# Side-chain preferences at the interface of a minibinder and a tick lipocalin

The target is a lipocalin from ticks of the subfamily Rhipicephalinae, and the sequence used may be a single domain of the protein. The site spans several β-strands and their adjoining loops.

Target sequence: MSLQTFILVLGIFIRVNEAANPNILEALNTTERIYVYSTSQSIANNSCAYYRYYNISCPHYYCFYNVRYYSLDETGQKKKGQWHYGELQDPCRRANYTNNACLLRMDTSNFSVTQKVDEPERRVLMSWNKQAGCGVFVRLDRDKKVGCEVHVRHSTLKKNDSIYCDDDFKKYCEDDTRILQYTANCT

Starting minibinder, 63 residues: MDAEKLIEEILSIAKELSKYLSKEEVKMIVQLLFLALTEDEDDEEELFKAIEELMKRFEEMMQ

In silico complex, binder last:
């Protein structure tokens, strides 16, 4: 194999691997707000929910994530932010989703990473549109789909385009009703 | 919050831990300490400015 052929194959291999992997790390690799733009079910009280990513760390084959989560209370006022901690699994360790990555939220706001609920909430990344800055997550309770969400980067919302990941939502959420959680007043 | 004092305290701990632990292990501890010490902070922009400054200075210290 010539050096030129080797360099071309290596370049193609790198691009193919990057494009072929539904990369949860790429979806969460931002410092801007990420809004829960729409859901297939209500988040309580007109949430305007968004999060800002703090870190992902994979020191020993296990990946952890931390985000600061924000939403509105029942009166429409912004709640104090809350640290969410969890595990990032790639692949997701659920029977019907072994070809996807997922986020396991432990919902702890303190040092104790050992206080684990019996079955932490899972969000499975079904699609990521890098150019649009949006993705579709399926929410699981155990193995049961309980919801579907479109997460959208703040910069994407500034483009005033109200249809992001709509085809992917229809594909992965099927007949689920799309409910907007974001309005212009959320900013 | 007094972000400068918080950052200095965390980095002092990180410097001592770097004698015994890898950079990646110290980084994880630094990030967890920040979480614990900022649980009640309600200024989003100040919080994320502090994160950015902490990690910048951590990386400079560990070079």
């Amino acid at each position: 194999m010539s050096l030129q052929t080797f360099i071309l194959v290596l370049g193609i291999f790198i691009r193919v691997n990057e494009a072929a992997n539904p990369n949860i790390l790429e979806a969460l690799n931002t410092t801007e707000r990420i809004y829960v733009y729409s859901t297939s079910q209500s988040i309580a009280n007109n949430s305007c929910a968004y999060y800002r990513y703090y870190n992902i760390s994979c020191p020993h084959y296990y990946c952890f994530y931390n985000v600061r989560y924000y939403s509105l209370d029942e009166t429409g006022q912004k709640k104090k932010g809350q640290w969410h901690y969890g595990e990032l699994q790639d692949p997701c360790r659920r029977a019907n989703y072994t070809n996807n990555a997922c986020l396991l939220r432990m919902d702890t706001s303190n040092f104790s990473v050992t206080q684990k609920v019996d079955e932490p909430e899972r969000r499975v990344l079904m699609s990521w549109n890098k150019q649009a800055g949006c993705g579709v997550f399926v929410r699981l309770d155990r193995d049961k789909k309980v919801g579907c969400e479109v997460h959208v980067r703040h910069s994407t919302l500034k483009k005033n385009d109200s249809i992001y990941c709509d085809d992917d939502f229809k594909k992965y959420c099927e007949d689920d009703t799309r409910i907007l959680q974001y309005t212009a007043n959320c900013t | 919050m007094d972000a400068e004092k918080l950052i200095e305290e965390i980095l002092s701990i990180a410097k001592e831990l770097s004698k015994y632990l890898s950079k990646e292990e110290v980084k994880m501890i630094v990030q967890l300490l920040f979480l614990a010490l900022t649980e009640d902070e309600d200024d989003e922009e100040e919080l994320f400015k502090a994160i950015e400054e902490l990690m910048k200075r951590f990386e400079e210290m560990m070079q």

The binder meets the site with helix 2, helix 3 and the loop between them. All structures are predicted, and every statement about binding is computed from their interfaces rather than measured. Each mutant is made from the best design so far, the incumbent, and compared with it.

## Helices 2 and 3 and their connecting loop

Arginine in place of Leu35 and phenylalanine in place of Ile51 move predicted binding up from the starting design. On helix 2, Leu35 lies against target Tyr54, Asn66 and Trp83, whereas arginine hydrogen-bonds to Asn66, has a backbone hydrogen bond with Trp83 and reaches Tyr85. On helix 3, phenylalanine keeps the contact with target Tyr54 and adds Asn55. Either mutation could supply the gain, and both are carried forward.

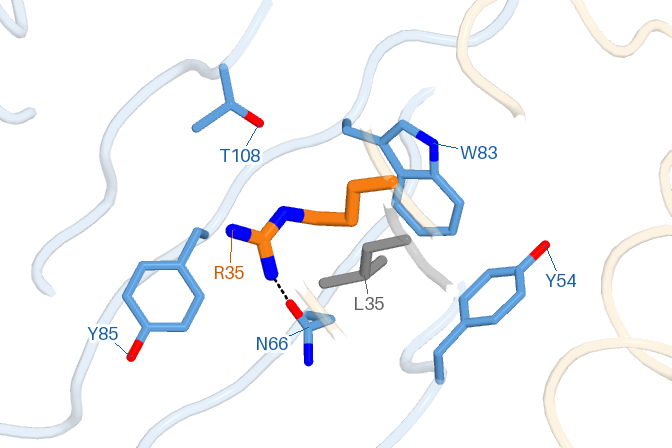
Arginine in place of Leu35 near target Asn66, Trp83 and Tyr85, with the old side chain gray, the new one orange and target residues blue. Each close-up shows one of several predicted models, with close polar atoms joined by dashes; the text follows the consensus of the predictions, so the two can differ.

With alanine in place of Glu39 and methionine in place of Phe48, predicted affinity falls sharply. In the incumbent, loop residue Glu39 has a backbone hydrogen bond with target Arg68, and Phe48 on helix 3 covers target Thr31, Arg52 and Tyr54. The mutant cannot be placed reliably on the target, so its contacts are unknown.

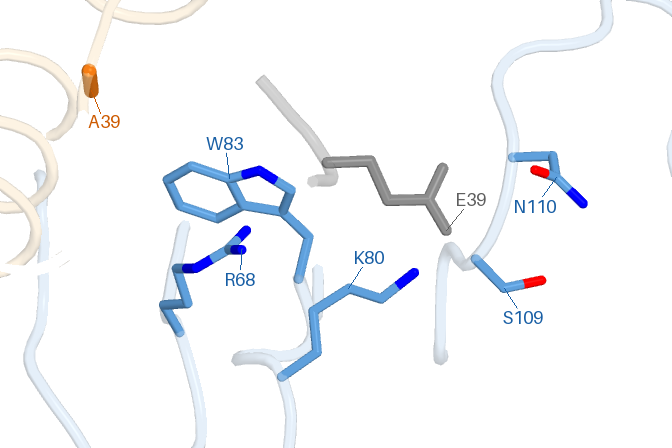
Alanine in place of Glu39, overlaid on the incumbent's pose near target Arg68 and Ser109.

The mutant with leucine in place of Gln31 and methionine in place of Arg35 is predicted to bind more avidly than the incumbent. These helix 2 positions give up hydrogen bonds to target Asn55 and Asn66, and both now touch target Phe64, as does binder Leu32. Methionine also retains target Trp83 and Tyr85. Nonpolar side chains plausibly suit this aromatic patch, and the pair is kept.

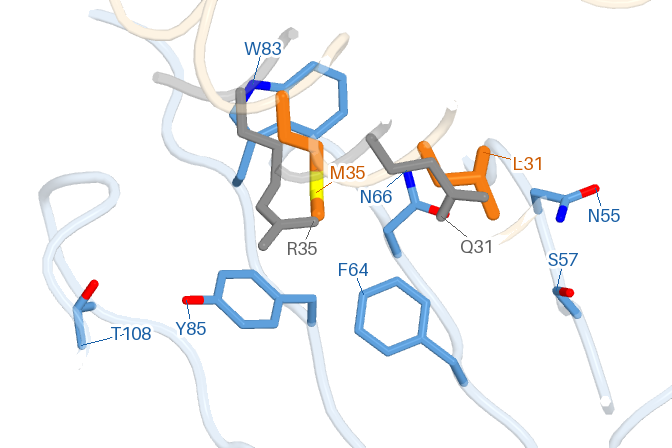
Leucine in place of Gln31 and methionine in place of Arg35, with target Asn55, Phe64, Trp83 and Tyr85.

The modelled effect of leucine in place of Lys27 and lysine in place of Glu44 is to reduce binding greatly. Lys27 on helix 2 only grazes the target, but Glu44 on helix 3 forms salt bridges with target Arg33, Arg52 and Lys78 and a hydrogen bond with Tyr50. No dependable pose emerges, although repulsion from this basic cluster is a likely cause.

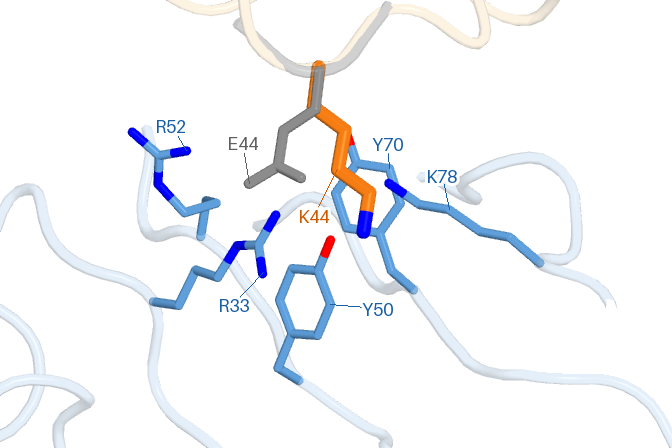
Lysine in place of Glu44, overlaid on the incumbent's pose among target Arg33, Arg52 and Lys78.

Glutamine in place of Glu39 and isoleucine in place of Leu47 send predicted binding far down. The backbone hydrogen bond from position 39 survives, and isoleucine on helix 3 meets the same target residues as leucine: Tyr54, Arg68 and Trp83. However, binder Leu32 and Met35 lose target Phe64, and binder Phe34 loses target Tyr54. A β-branched residue at 47 may alter how helix 2 sits, though the lost charge could also matter.

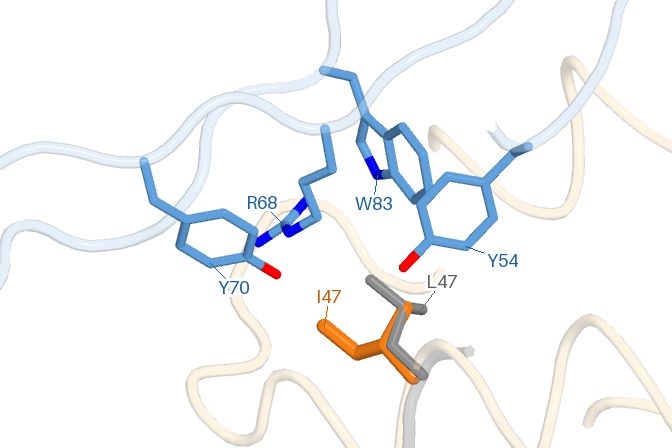
Isoleucine in place of Leu47, beside target Tyr54, Arg68 and Trp83.

With glutamine in place of Met28 and proline in place of Phe48, computed affinity drops steeply. Met28 on helix 2 nestles against target Pro59, Tyr62 and Phe64, while glutamine only brushes Ser57 and Tyr85. Proline loses target Thr31 and a backbone hydrogen bond with Tyr54, and it may also distort helix 3.

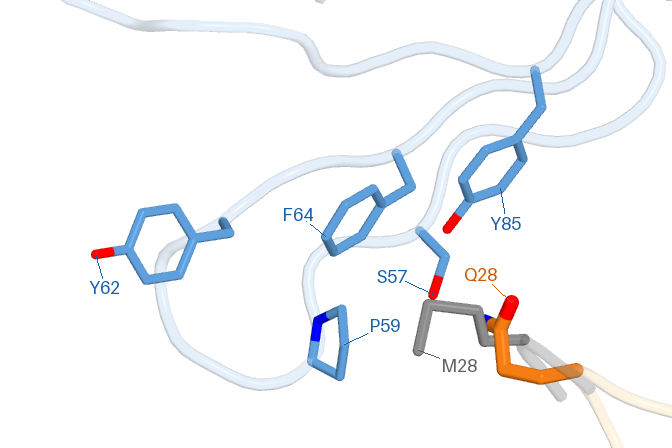
Glutamine in place of Met28, near target Pro59, Tyr62 and Phe64.

The mutant carrying glutamate in place of Ala36 and valine in place of Leu47 is expected to bind far less avidly. Position 36 on helix 2 has no stable target contact in either form. Valine, shorter than leucine, no longer reaches target Arg68, and helix 2 loses contacts with target Phe64 and Tyr54. This again suggests that β-branching fits poorly at 47.

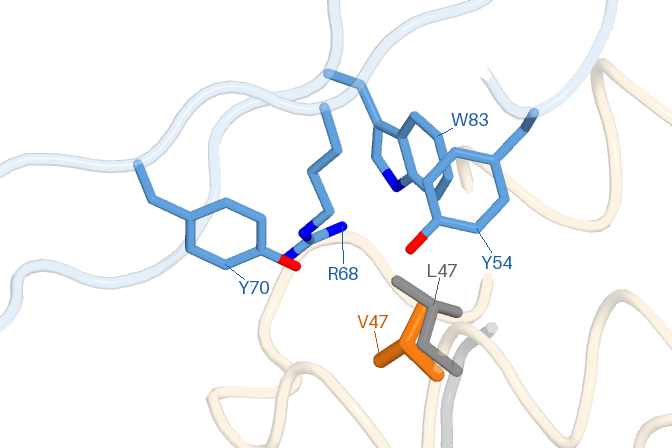
Valine in place of Leu47, beside target Tyr54, Arg68 and Trp83.

## The basic cluster and the aromatic patch

Aspartate in place of both Glu44 and Glu45 reduces predicted binding. Position 45 keeps its salt bridge with target Arg52, and Asp44 still pairs with target Arg33 and Arg52 but misses Lys78. Binder Leu31, Leu32 and Met35 also leave target Phe64, perhaps because the binder shifts to accommodate the shorter acids.

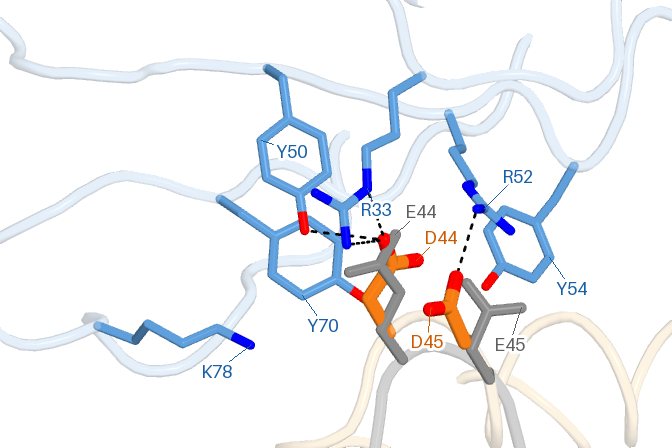
Aspartate in place of Glu44 and Glu45, with target Arg33, Arg52 and Lys78.

Lysine in place of Leu31 and valine in place of Ala36 put modelled binding far below the incumbent's. Lysine keeps leucine's contact with target Asn55 but loses Phe64, as do binder Leu32 and Met35. Valine finds no steady partner on the target. A charge beside the aromatic patch is a plausible cause, although an indirect effect of valine remains possible.

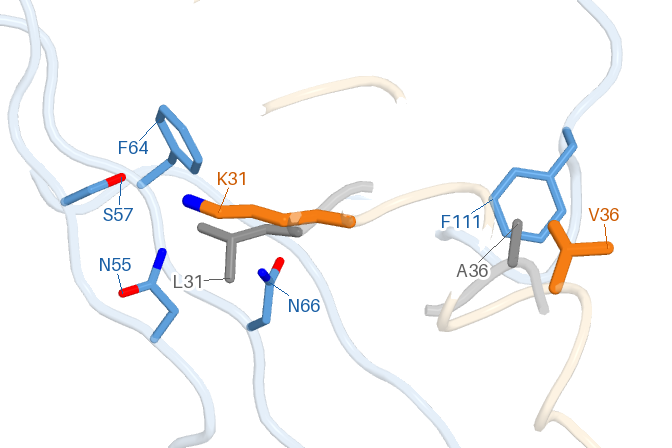
Lysine in place of Leu31 and valine in place of Ala36, with target Asn55, Phe64 and Phe111.

With histidine in place of Thr38 and aspartate in place of Glu44, predicted affinity falls. Thr38, at the end of helix 2, hydrogen-bonds to target Trp83, which histidine merely skims. Asp44 again falls short of target Lys78, and binder Leu31 and Leu32 lose target Phe64. Both mutations may contribute.

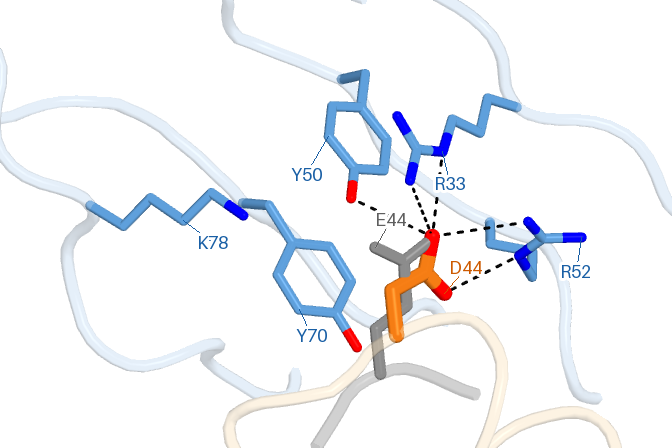
Aspartate in place of Glu44, among target Arg33, Tyr50, Arg52 and Lys78.

The mutant with leucine in place of Phe34 and glutamine in place of Met35 is predicted to bind about as well as the incumbent, which stays. Leucine gives up the ring's contacts with target Tyr54 and Trp83. Glutamine loses target Phe64 and Tyr85 but keeps Trp83 and hydrogen-bonds to Asn66, while binder Leu32 picks up target Tyr85. The gains may offset the losses.

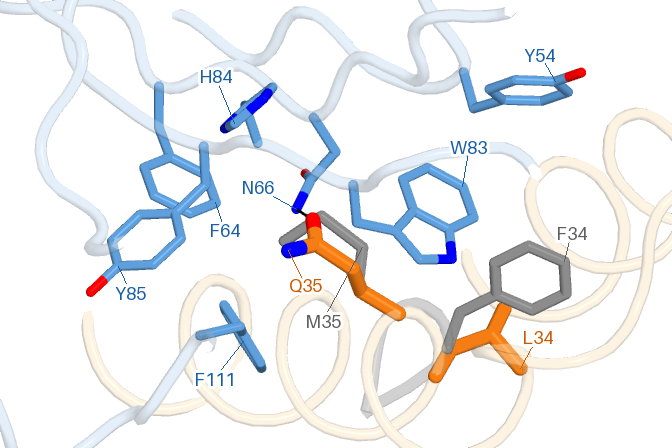
Leucine in place of Phe34 and glutamine in place of Met35, with target Tyr54, Asn66 and Trp83.

The computed effect of isoleucine in place of Lys27 and tyrosine in place of Glu44 is to weaken binding severely. The mutant's placement is too uncertain to assign contacts. Since Lys27 is peripheral, the likelier cause is that a bulky, neutral ring cannot replace glutamate's salt bridges with the target's basic cluster.

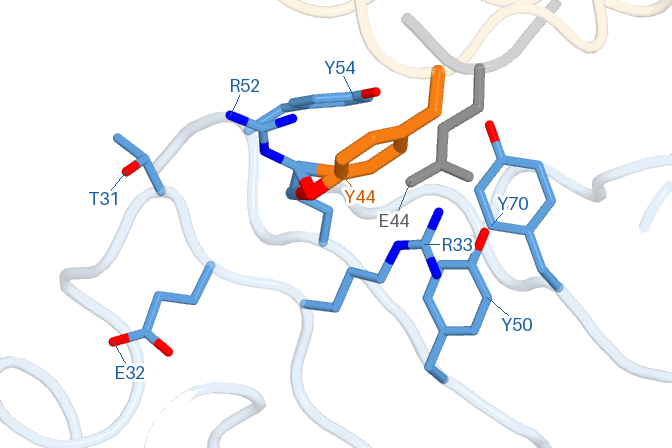
Tyrosine in place of Glu44, near target Arg33, Tyr50 and Arg52.

## The strands around target Tyr54 and Trp83

Aspartate in place of Met35 and tryptophan in place of Phe51 bring predicted binding sharply down. Aspartate hydrogen-bonds to target Asn66 but loses Phe64 and Tyr85. Tryptophan stays on target Tyr54 and bonds to its backbone, while binder Phe34 loses that residue. Similar losses are tolerated in the Gln35 mutant, so the contacts alone do not explain the drop. Aspartate's charge or tryptophan's bulk may be responsible.

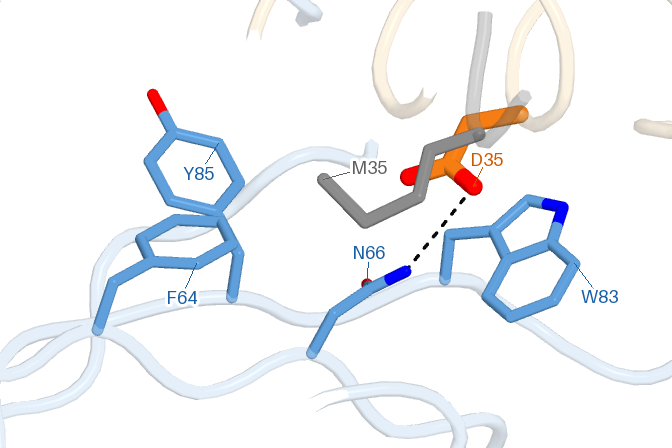
Aspartate in place of Met35, with target Phe64, Asn66, Trp83 and Tyr85.

With glutamine in place of Glu41 and isoleucine in place of Phe48, modelled affinity declines. Loop position 41 keeps its backbone hydrogen bond with target Arg68. Isoleucine retains target Arg52 but loses Thr31 and Tyr54, which suggests that the broad ring of phenylalanine spans this surface better.

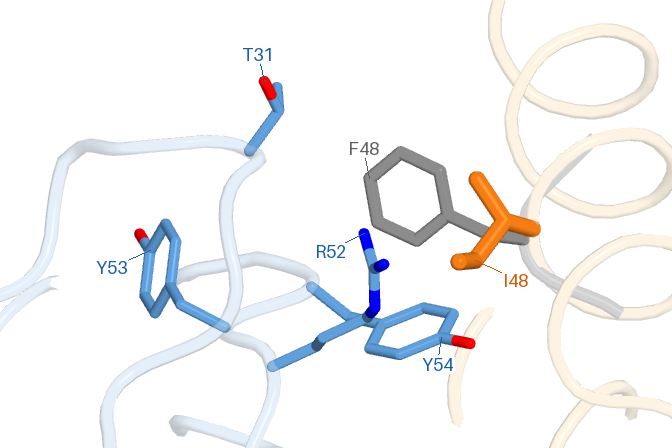
Isoleucine in place of Phe48, near target Thr31, Arg52 and Tyr54.

The mutant with leucine in place of Met35 and aspartate in place of Glu44 is expected to bind less avidly. Leucine holds target Asn66 and Trp83 but lacks methionine's reach to Phe64 and Tyr85. Asp44 once more misses target Lys78, and its recurrence in lower-ranked mutants suggests that length matters here as well as charge.

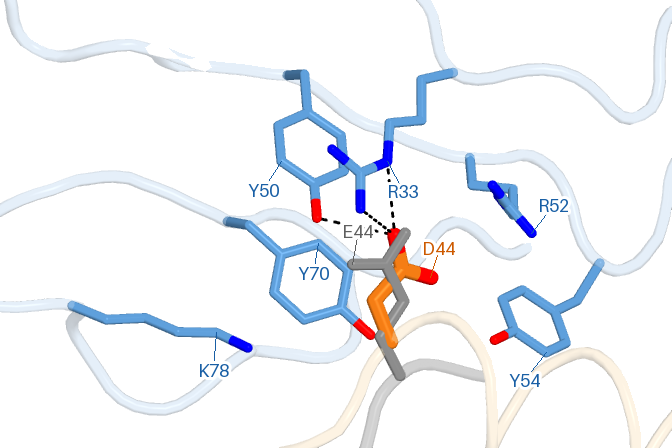
Aspartate in place of Glu44, with target Arg33, Arg52, Tyr70 and Lys78.

Valine in place of Ala36 and leucine in place of Phe51 reduce predicted binding. Position 36 still makes no lasting contact, while leucine leaves target Tyr54 and only grazes Trp83. Helix 2 also loses contacts with target Phe64 and Tyr54, so a ring at 51 may help seat both helices.

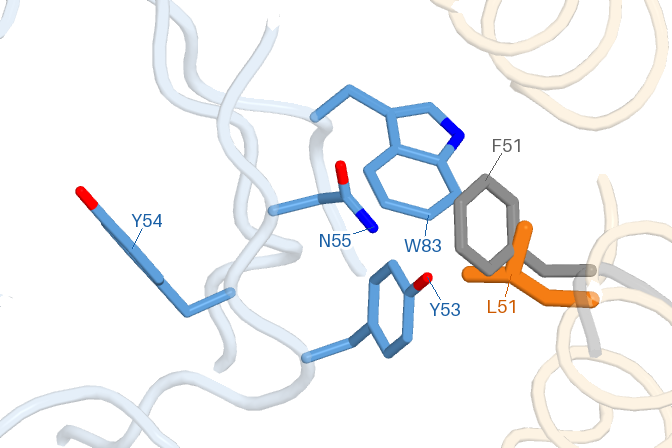
Leucine in place of Phe51, near target Tyr54, Asn55 and Trp83.

Histidine in place of Phe51 and glutamine in place of Glu52 move predicted binding up. Histidine keeps a ring against target Tyr54, hydrogen-bonds to its backbone, and both touches and hydrogen-bonds to target Asn55. Position 52 has only a glancing contact with target Thr31 before and after. The contacts point to the compact polar ring, but the mutations are not tested separately, and both are kept.

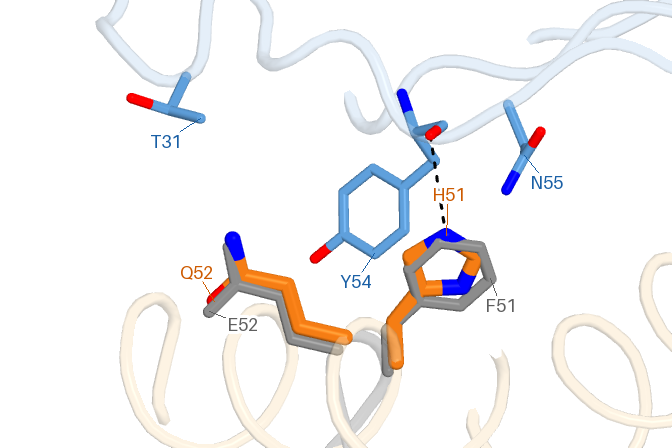
Histidine in place of Phe51 and glutamine in place of Glu52, with target Thr31, Tyr54 and Asn55.

## The whole interface

This last mutant is the best design overall, with a confidently modelled interface and predicted binding far above that of the start. It differs from the starting design by Leu31, Met35, His51 and Gln52.

Final sequence: MDAEKLIEEILSIAKELSKYLSKEEVKMIVLLLFMALTEDEDDEEELFKAHQELMKRFEEMMQ

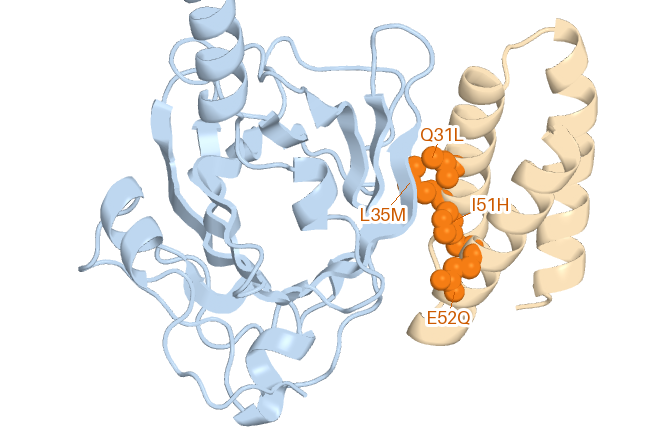
The final complex, with the target pale blue, the binder pale orange and the side chains that differ from the start as orange spheres.

Because the mutations come in pairs, the preferences of single positions are inferences. On binder helix 2, the predictions favor nonpolar Met28, Leu31, Leu32 and Met35 around target Phe64, where many lower-ranked mutants lose contact, and Thr38 hydrogen-bonded to target Trp83. Binder positions 34 and 35 have some latitude, accepting leucine and glutamine together.

On helix 3, they favor glutamate at 44, long enough to bridge target Arg33, Arg52 and Lys78. Around target Tyr54 they favor leucine at binder position 47, phenylalanine at 48 and a ring at 51, preferably histidine, which can also hydrogen-bond to the strand.

The predictions argue against shortening, neutralizing or reversing the acid at binder position 44, against β-branching at 47, and against removing the rings at 48 and 51. On the face that meets the target's aromatic patch, they disfavor designs with glutamine at 28, lysine at 31 or aspartate at 35.